# Reading a minibinder's interface with ribosomal protein uS9

The target is uS9, a protein of the small ribosomal subunit: MPAKGPLQSVQVFGRKKTATAVAHCKRGNGLIKVNGRPLEMVEPATLQYKLLEPVLLLGKERFAGVDIRVRVKGGGHVAQIYAIRQAISKALVAYYQKYVDEASKKEIKDILIQYDRTLLVADPRRCESKKFGGPGARARYQKSYR

The starting design is a 68-residue minibinder: SEEDERQLERALEVIGRVVAASDLSPEAKRGILAEARQLARGGDRPLSEDQAANLVEAMIAAYYNENQ

Folding the sequences together gives this model.
């Protein structure tokens, strides 16, 4: 089904601790911006590669038909990076589900999850905040171990 | 659960307060409020109050960027 009326778009968000990133993904030409700046200008530069992971994993071709604009608020620099990367990943998956097809959406979702589940799913375990949350935080949503 | 419902209500109250305090037009306030409420209800877990405030502030910032 082709788009009806206005431009095809979806809006999603990612989060890490208090950091919250809102992504607006619309039909476009492969633009990705964060807080009005190119993805490559997000600080700290030492974590820039984490922002690039969705693009590198899926290839520029899968992003070529969309523009993704992200705004992030709250949290620290590291938490913001994680929120942004999650927002970008969720935005593409949602766009494909709504405006492309379920098979293509499943393909990109599986690629992202296989690499790093936190691209699409909230931080698995930080409820006690003593050290890393334990590896077993996923028990409630996993039907099998592990 | 009842806990999740109460937390959702708190998050929605924060969202309403942030939107009300903004300088947006009444039409933009209604639109952003509706979208923020939909996002807050759609998550696997309720937003904390800080997350809710940050979500809607990010949405307001995105609105200004979109409408320049």
């Amino acid at each position: 089904m082709p788009a009806k009326g206005p431009l095809q778009s979806v809006q999603v968000f990612g989060r890490k601790k208090t950091a919250t990133a809102v992504a607006h993904c619309k039909r476009g030409n492969g633009l990705i911006k964060v807080n009005g700046r190119p993805l490559e200008m997000v600080e700290p530069a030492t974590l820039q590669y984490k922002l690039l992971e969705p693009v590198l994993l899926l290839g520029k071709e899968r992003f070529a038909g969309v523009d993704i604009r992200v705004r992030v608020k709250g949290g620290g620099h590291v938490a913001q990076i994680y929120a942004i990367r999650q927002a970008i990943s969720k935005a593409l998956v949602a766009y494909y589900q709504k405006y492309v097809d379920e098979a293509s959406k499943k393909e990109i979702k599986d690629i992202l999850i296989q690499y790093d589940r936190t691209l699409l799913v909230a931080d698995p375990r930080r409820c006690e905040s003593k050290k890393f949350g334990g590896p077993g935080a996923r028990a409630r949503y996993q039907k099998s171990y592990r | 659960s009842e806990e999740d419902e109460r937390q959702l209500e708190r998050a929605l109250e924060v969202i309403g307060r942030v939107v009300a305090a903004s300088d947006l037009s009444p039409e933009a306030k209604r639109g952003i409020l509706a979208e923020a409420r939909q996002l807050a209800r759609g998550g696997d877990r309720p937003l904390s109050e800080d997350q809710a405030a940050n979500l809607v502030e990010a949405m307001i910032a995105a609105y200004y960027n979109e409408n320049q």

The site lies across several strands of the target. Phe13, Thr20 and Val22 form an uncharged patch, accompanied by the basic side chains of Arg15, Arg69, Arg71 and Lys73 and a loop carrying Lys17 and Thr18. The binder meets this surface with helix 3, the preceding loop and a little of helix 2.

All structures and outcomes here are computed predictions, untested by experiment. Each round makes a change to the template, the best design so far, and is judged against it.

## Helix 3 and neighboring helix 2

Round 1 makes Asn65Glu near the end of helix 3, where the asparagine rests against target Arg71. Following this change, the binder is predicted to bind more strongly. The glutamate forms a salt bridge with the same arginine, so the gain probably comes from giving a positive charge a negative partner. Glu65 joins the template.

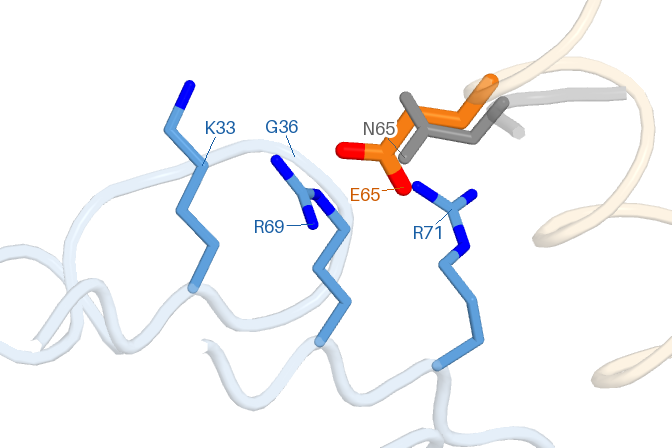
Asn65Glu, with the old side chain in gray, the new one in orange, and target Lys33, Gly36, Arg69 and Arg71 in blue. The close-ups each come from a single predicted structure, whose polar contacts are dashed; the description keeps to bonds found in a majority of the models.

Round 2 tries Asn54Ala, earlier in the helix. Asn54 hydrogen bonds to the backbone of target Thr18 and touches target Lys73. Carrying alanine, the binder is greatly impaired in predicted binding. The Lys73 contact survives, but a methyl group cannot hydrogen bond, and it likely lacks asparagine's particular fit against the target loop.

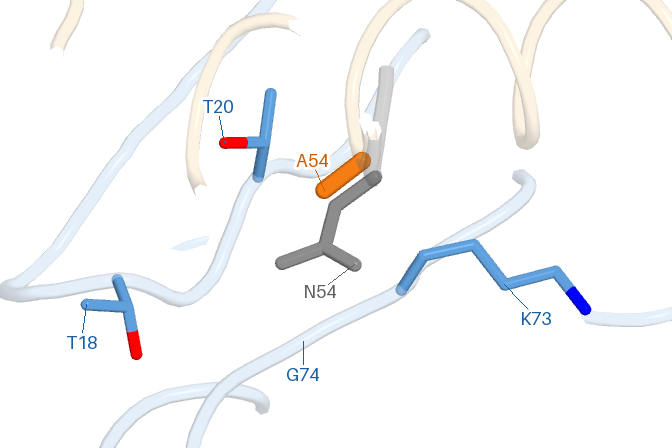
Asn54Ala with target Thr18, Thr20, Lys73 and Gly74.

Round 3 brings Leu39Ala to helix 2, where leucine lies against target Gln11 and Phe13. The binder bearing it is expected to stick worse than the template. Alanine still reaches Phe13 and some contacts appear elsewhere, but binder Leu47 leaves that ring, and binder Arg45 and Gln51 lose hydrogen bonds to target Arg15. Leucine may help position its neighbors.

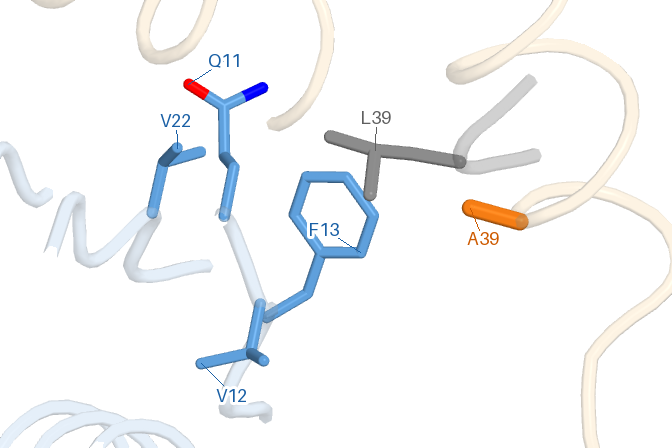
Leu39Ala with target Gln11, Val12, Phe13 and Val22.

## Helix 3 against the strands and the Thr18 loop

Round 4 tests Ala58Met in the middle of helix 3, where alanine meets target Val22, Arg71 and Lys73. Grafting it onto the template greatly loosens the modelled grip. Methionine also reaches target Thr20 and Val72, yet binder Asp50 and Gln51 lose touch with target Thr18, and Gln51 loses its backbone hydrogen bond to Thr20. Extra bulk here seems to unseat the start of the helix.

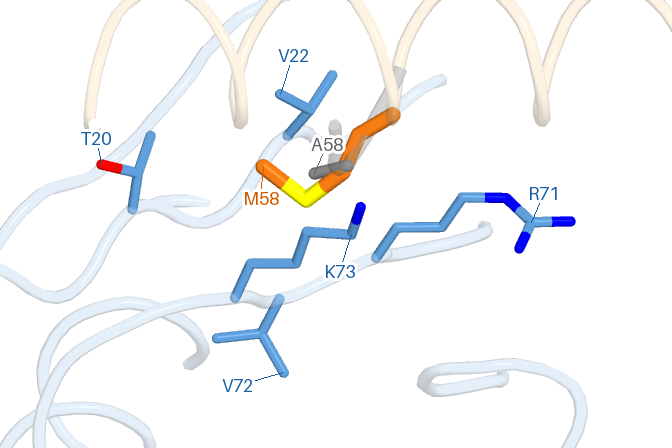
Ala58Met among target Thr20, Val22, Arg71, Val72 and Lys73.

In round 5, Ala61Gln replaces an alanine one turn along that leans on target Arg71. Predicted binding is down against the template. Glutamine hydrogen bonds to target Lys73 and no longer touches Arg71. The new bond may not repay that loss and the cost of ordering a flexible side chain.

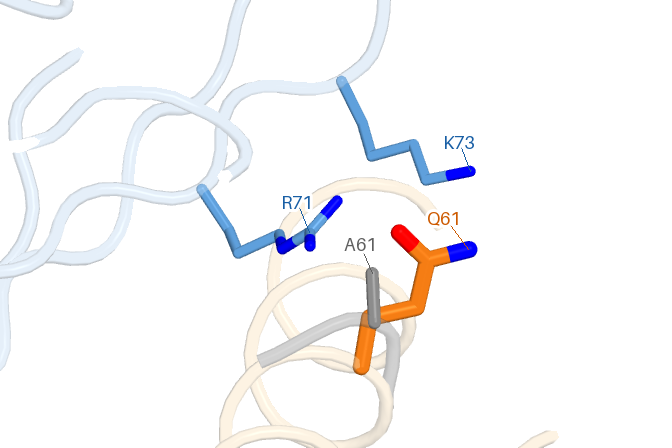
Ala61Gln beside target Arg71 and Lys73.

Round 6 makes Gln51Ser near the start of helix 3. The glutamine hydrogen bonds to target Arg15 and the backbone of target Lys17, and touches target Thr18. The predictions suggest that serine leaves affinity lower. Only the residue's backbone hydrogen bond to target Thr20 remains, presumably because serine is too short to reach the other partners.

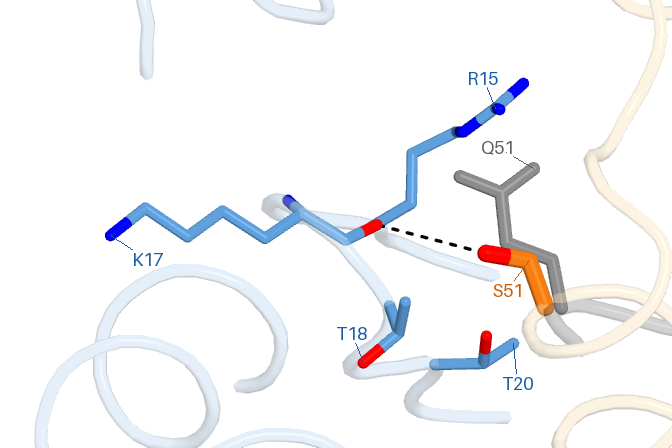
Gln51Ser with target Arg15, Lys17, Thr18 and Thr20.

Round 7, Asn54Ser, returns to the asparagine that engages the target's Thr18 backbone and Lys73. After this change, the binder is predicted to bind far more weakly. Serine keeps both the hydrogen bond and the lysine contact, so the contacts do not explain the drop. Since alanine also fares badly, asparagine's exact length and geometry may matter.

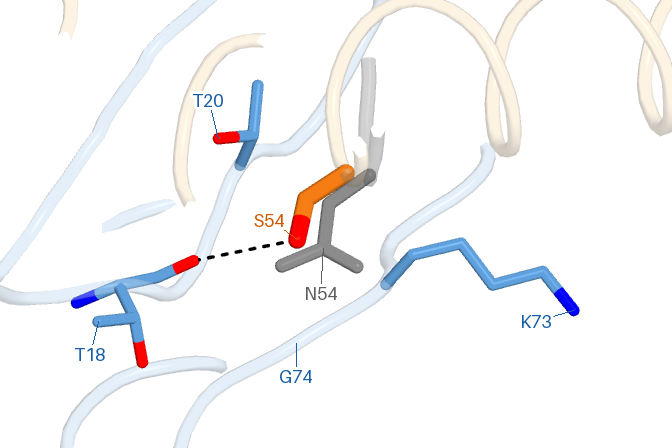
Asn54Ser with target Thr18, Thr20, Lys73 and Gly74.

Round 8 tries Asp50Asn, at a residue that sits against target Thr18. With asparagine, the binder is severely impaired in computed binding relative to the template. Asn50 makes no lasting contact with the target. The side chains are nearly the same size, which points to charge: aspartate may suit this basic target, or stabilize the start of its own helix.

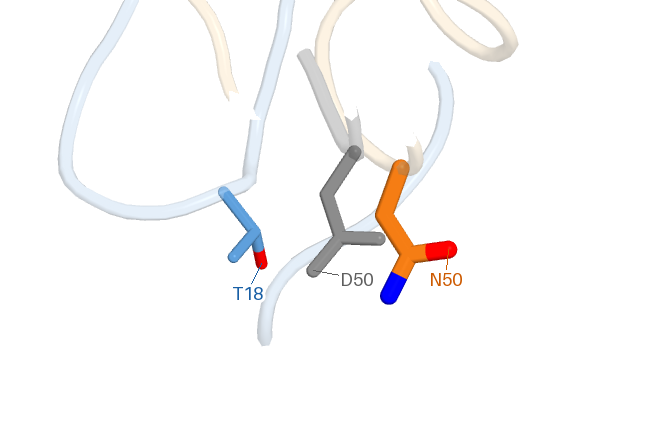
Asp50Asn beside target Thr18.

## The Val22 patch and its basic border

Round 9 introduces Ala62Glu, where a helix 3 alanine touches target Arg71. This variant is expected to stick far worse than the template. It settles into no reliable pose, so its contacts cannot be read. One possibility is that the carboxylate, despite nearby arginines, would be partly buried near hydrophobic target Val22.

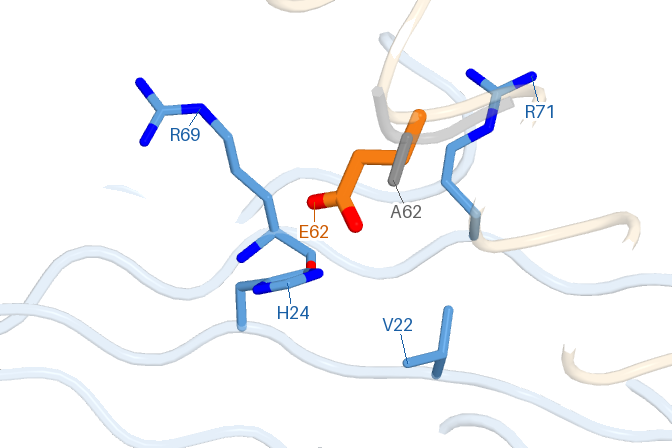
Ala62Glu laid onto the earlier design's pose, with target Val22, His24, Arg69 and Arg71.

Round 10 makes Leu55His at a helix 3 leucine nestled against target Phe13 and Thr20. Putting histidine into the template sharply weakens its predicted grip. The binder can no longer be placed with confidence. A rigid, polar ring is probably a poor substitute for leucine's hydrocarbon surface next to phenylalanine.

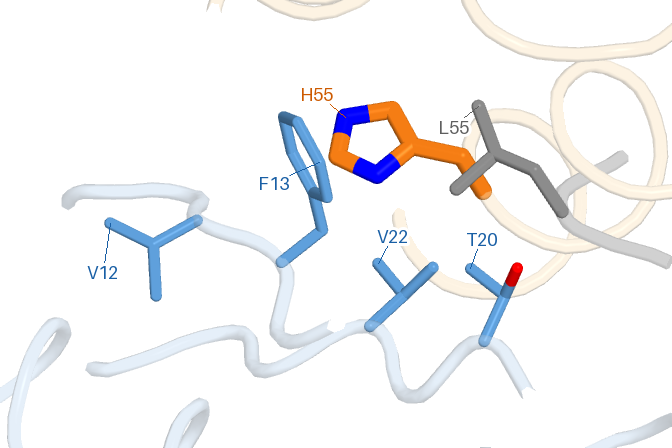
Leu55His with target Val12, Phe13, Thr20 and Val22.

Round 11, Ala61Glu, revisits an alanine resting on target Arg71. Computed binding is roughly flat, and the template keeps alanine. Glutamate forms salt bridges with target Arg71 and Lys73. Their attraction may just cover the cost of restraining a long side chain and shedding its water, which would explain why neutral glutamine does worse.

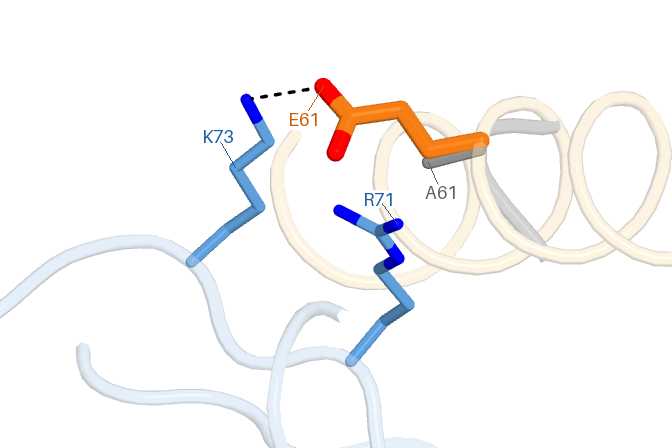
Ala61Glu with target Arg71 and Lys73, the old binder laid onto the new pose.

Round 12 tests Ala58Leu at the alanine facing target Val22, Arg71 and Lys73. It would seem from the model that leucine leaves affinity lower. It spreads onto target Thr20, Ala21 and Val72, while binder Asp50 and Gln51 lose the same contacts as with methionine. The penalty is milder, but local packing again appears to come at the expense of the helix's seating.

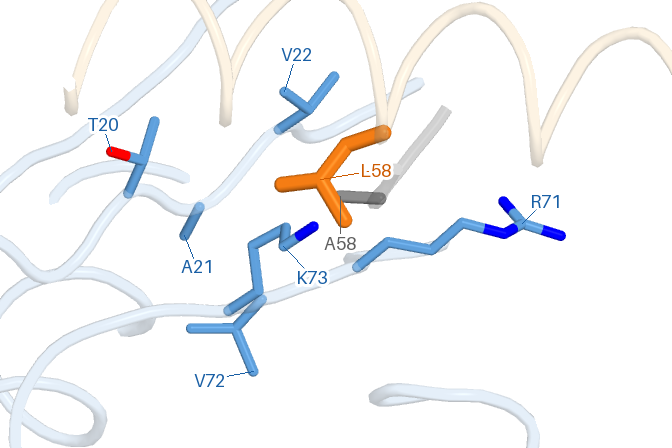
Ala58Leu among target Thr20, Ala21, Val22, Arg71, Val72 and Lys73.

In round 13, Glu65Trp replaces the glutamate paired with target Arg71. Following this change, the binder is predicted to bind much more weakly. No dependable arrangement of the complex emerges. Tryptophan can stack against arginine, but here it removes the negative charge and adds a ring that may be hard to accommodate.

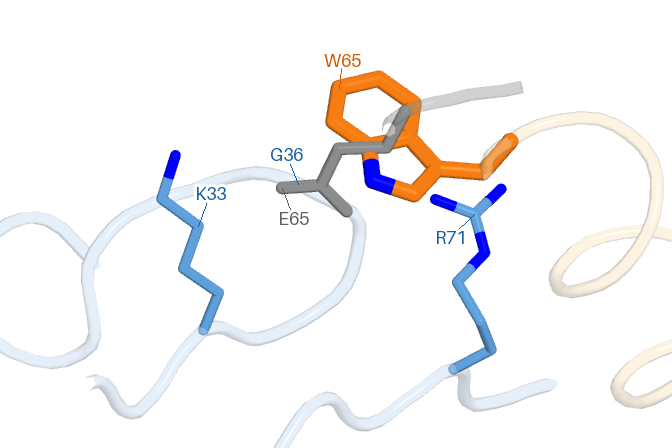
Glu65Trp with target Lys33, Gly36 and Arg71.

## Around target Phe13 and Arg15

Round 14 makes Gly43Ala in the binder's loop, where glycine has no persistent target contact. The binder bearing alanine is expected to stick better than the template. The new methyl group meets target Phe13, and binder Asp44 gains a salt bridge to target Arg15. Alanine plausibly adds hydrophobic contact while steadying the loop. Ala43 is carried forward alongside Glu65.

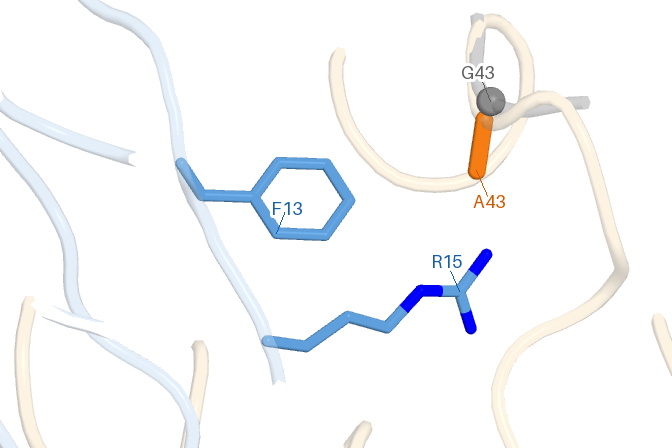
Gly43Ala with target Phe13 and Arg15, the old binder laid onto the new pose.

Round 15 tries Leu55Pro. In this template, the leucine contacts target Phe13, Thr20 and Val22. Grafting in proline greatly loosens the predicted grip, and no trustworthy pose results. Proline lacks the backbone hydrogen a helix needs, so it likely distorts helix 3 as well as removing leucine's packing.

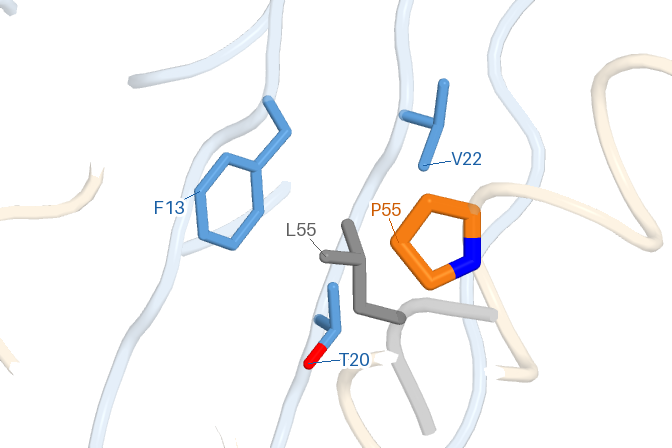
Leu55Pro with target Phe13, Thr20 and Val22.

Round 16 reverses a loop charge with Arg45Glu. Binder Arg45 hydrogen bonds through its backbone to target Arg15, with their positive charges close together. Predicted binding is about level with the template, so arginine stays. Glutamate removes the like-charge pairing and keeps the hydrogen bond, suggesting that this position works mainly through its backbone.

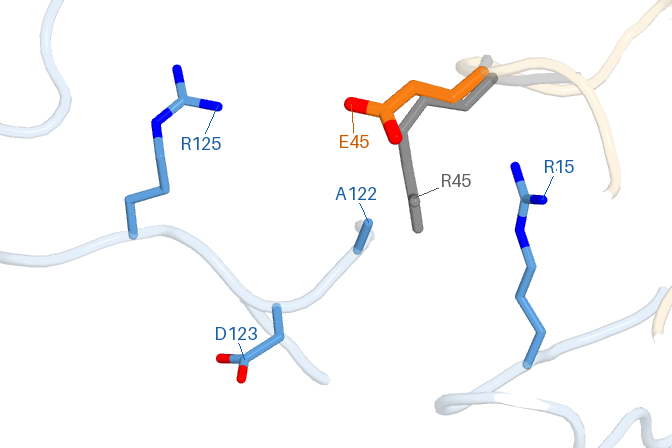
Arg45Glu with target Arg15, Ala122, Asp123 and Arg125.

## Across the face of the strands

Round 17 makes Ala62Leu, at an alanine that now only grazes target Arg71. By the predictions, this leaves affinity much higher. Leucine lies across target Val22, His24, Arg69 and Arg71. Binder Glu65 adds a salt bridge to Arg69 and binder Glu57 reaches target Lys73, although binder Gln51 loses its backbone bond to target Thr20.

Leucine probably fills a space lined by valine, histidine and the hydrocarbon stems of the arginines. That would also account for glutamate's poor showing here: a site ringed by positive charges can still prefer a nonpolar occupant. Leu62 enters the template.

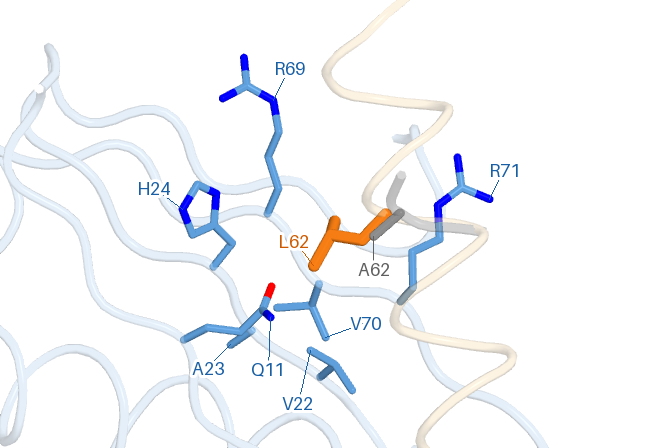
Ala62Leu among target residues including Val22, His24, Arg69 and Arg71.

Round 18 tests Leu39Val in helix 2, where leucine now touches target Phe13. With this change, the binder is predicted to bind far more weakly. Valine still meets Phe13, but binder Ala43 and Leu47 both lose the ring, and new contacts elsewhere apparently do not compensate. As with alanine, a shorter side chain seems unable to hold this hydrophobic cluster together.

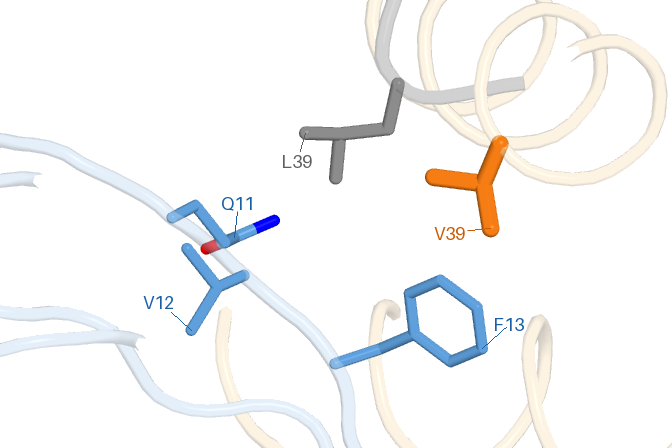
Leu39Val with target Gln11, Val12 and Phe13.

Round 19 introduces Ala58Asp, where alanine sits against target Val22 and Arg71. Carrying aspartate, the binder is heavily impaired in predicted binding, and its position on the target becomes uncertain. A spot that already disfavors larger side chains would probably now have to bury a charge as well.

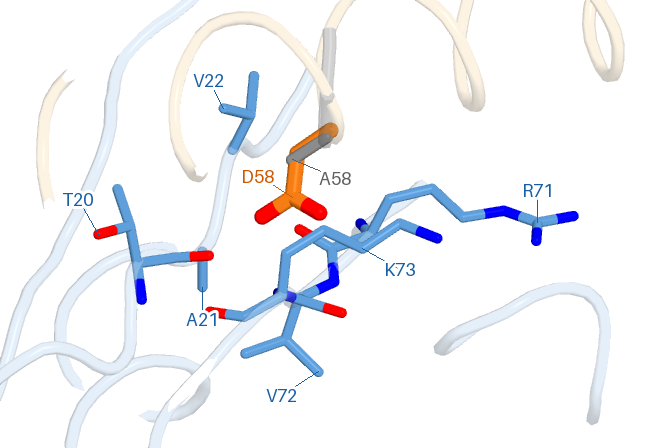
Ala58Asp laid onto the earlier design's pose, with target Thr20, Ala21, Val22, Arg71, Val72 and Lys73.

## The whole interface

The best design in the series carries Gly43Ala/Ala62Leu/Asn65Glu. Its interface is modelled with confidence, and its predicted binding is far better than that of the starting design.

Its sequence is: SEEDERQLERALEVIGRVVAASDLSPEAKRGILAEARQLARGADRPLSEDQAANLVEAMIALYYEENQ

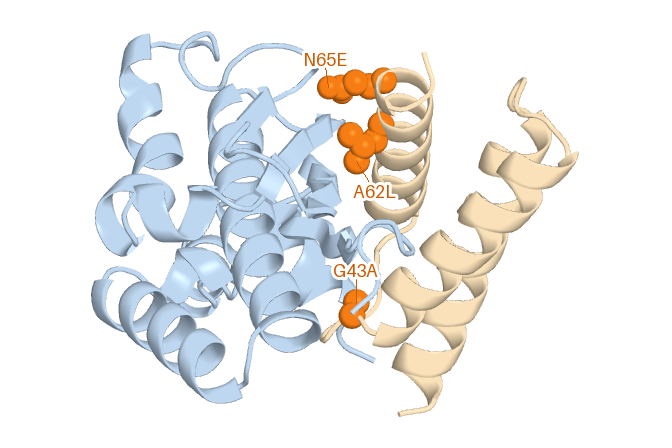
The final complex, with the target in pale blue, the binder in pale orange and the side chains of Gly43Ala/Ala62Leu/Asn65Glu as orange spheres.

The predictions favor a hydrophobic center with carefully sized side chains. On the binder, Leu39, Ala43, Leu47 and Leu55 gather around target Phe13. Near target Val22, binder position 62 benefits from leucine, while position 58, just one turn away, does best as alanine.

Around that center, they favor specific polar partners: binder Asp50, Gln51 and Asn54 at the target's Thr18 loop, and binder Glu65 facing target Arg69 and Arg71. Negative charge is not rewarded everywhere, since glutamate brings no clear predicted gain at binder positions 45 or 61.

The changes to avoid in the binder, by these predictions, are shortening residues 39, 51 or 54, neutralizing 50, enlarging 58, and placing an acid at 58 or 62. Histidine or proline at 55, glutamine at 61 and tryptophan at 65 are also disfavored. Added contacts appear most useful when they leave both the Phe13 cluster and the start of helix 3 seated on the target.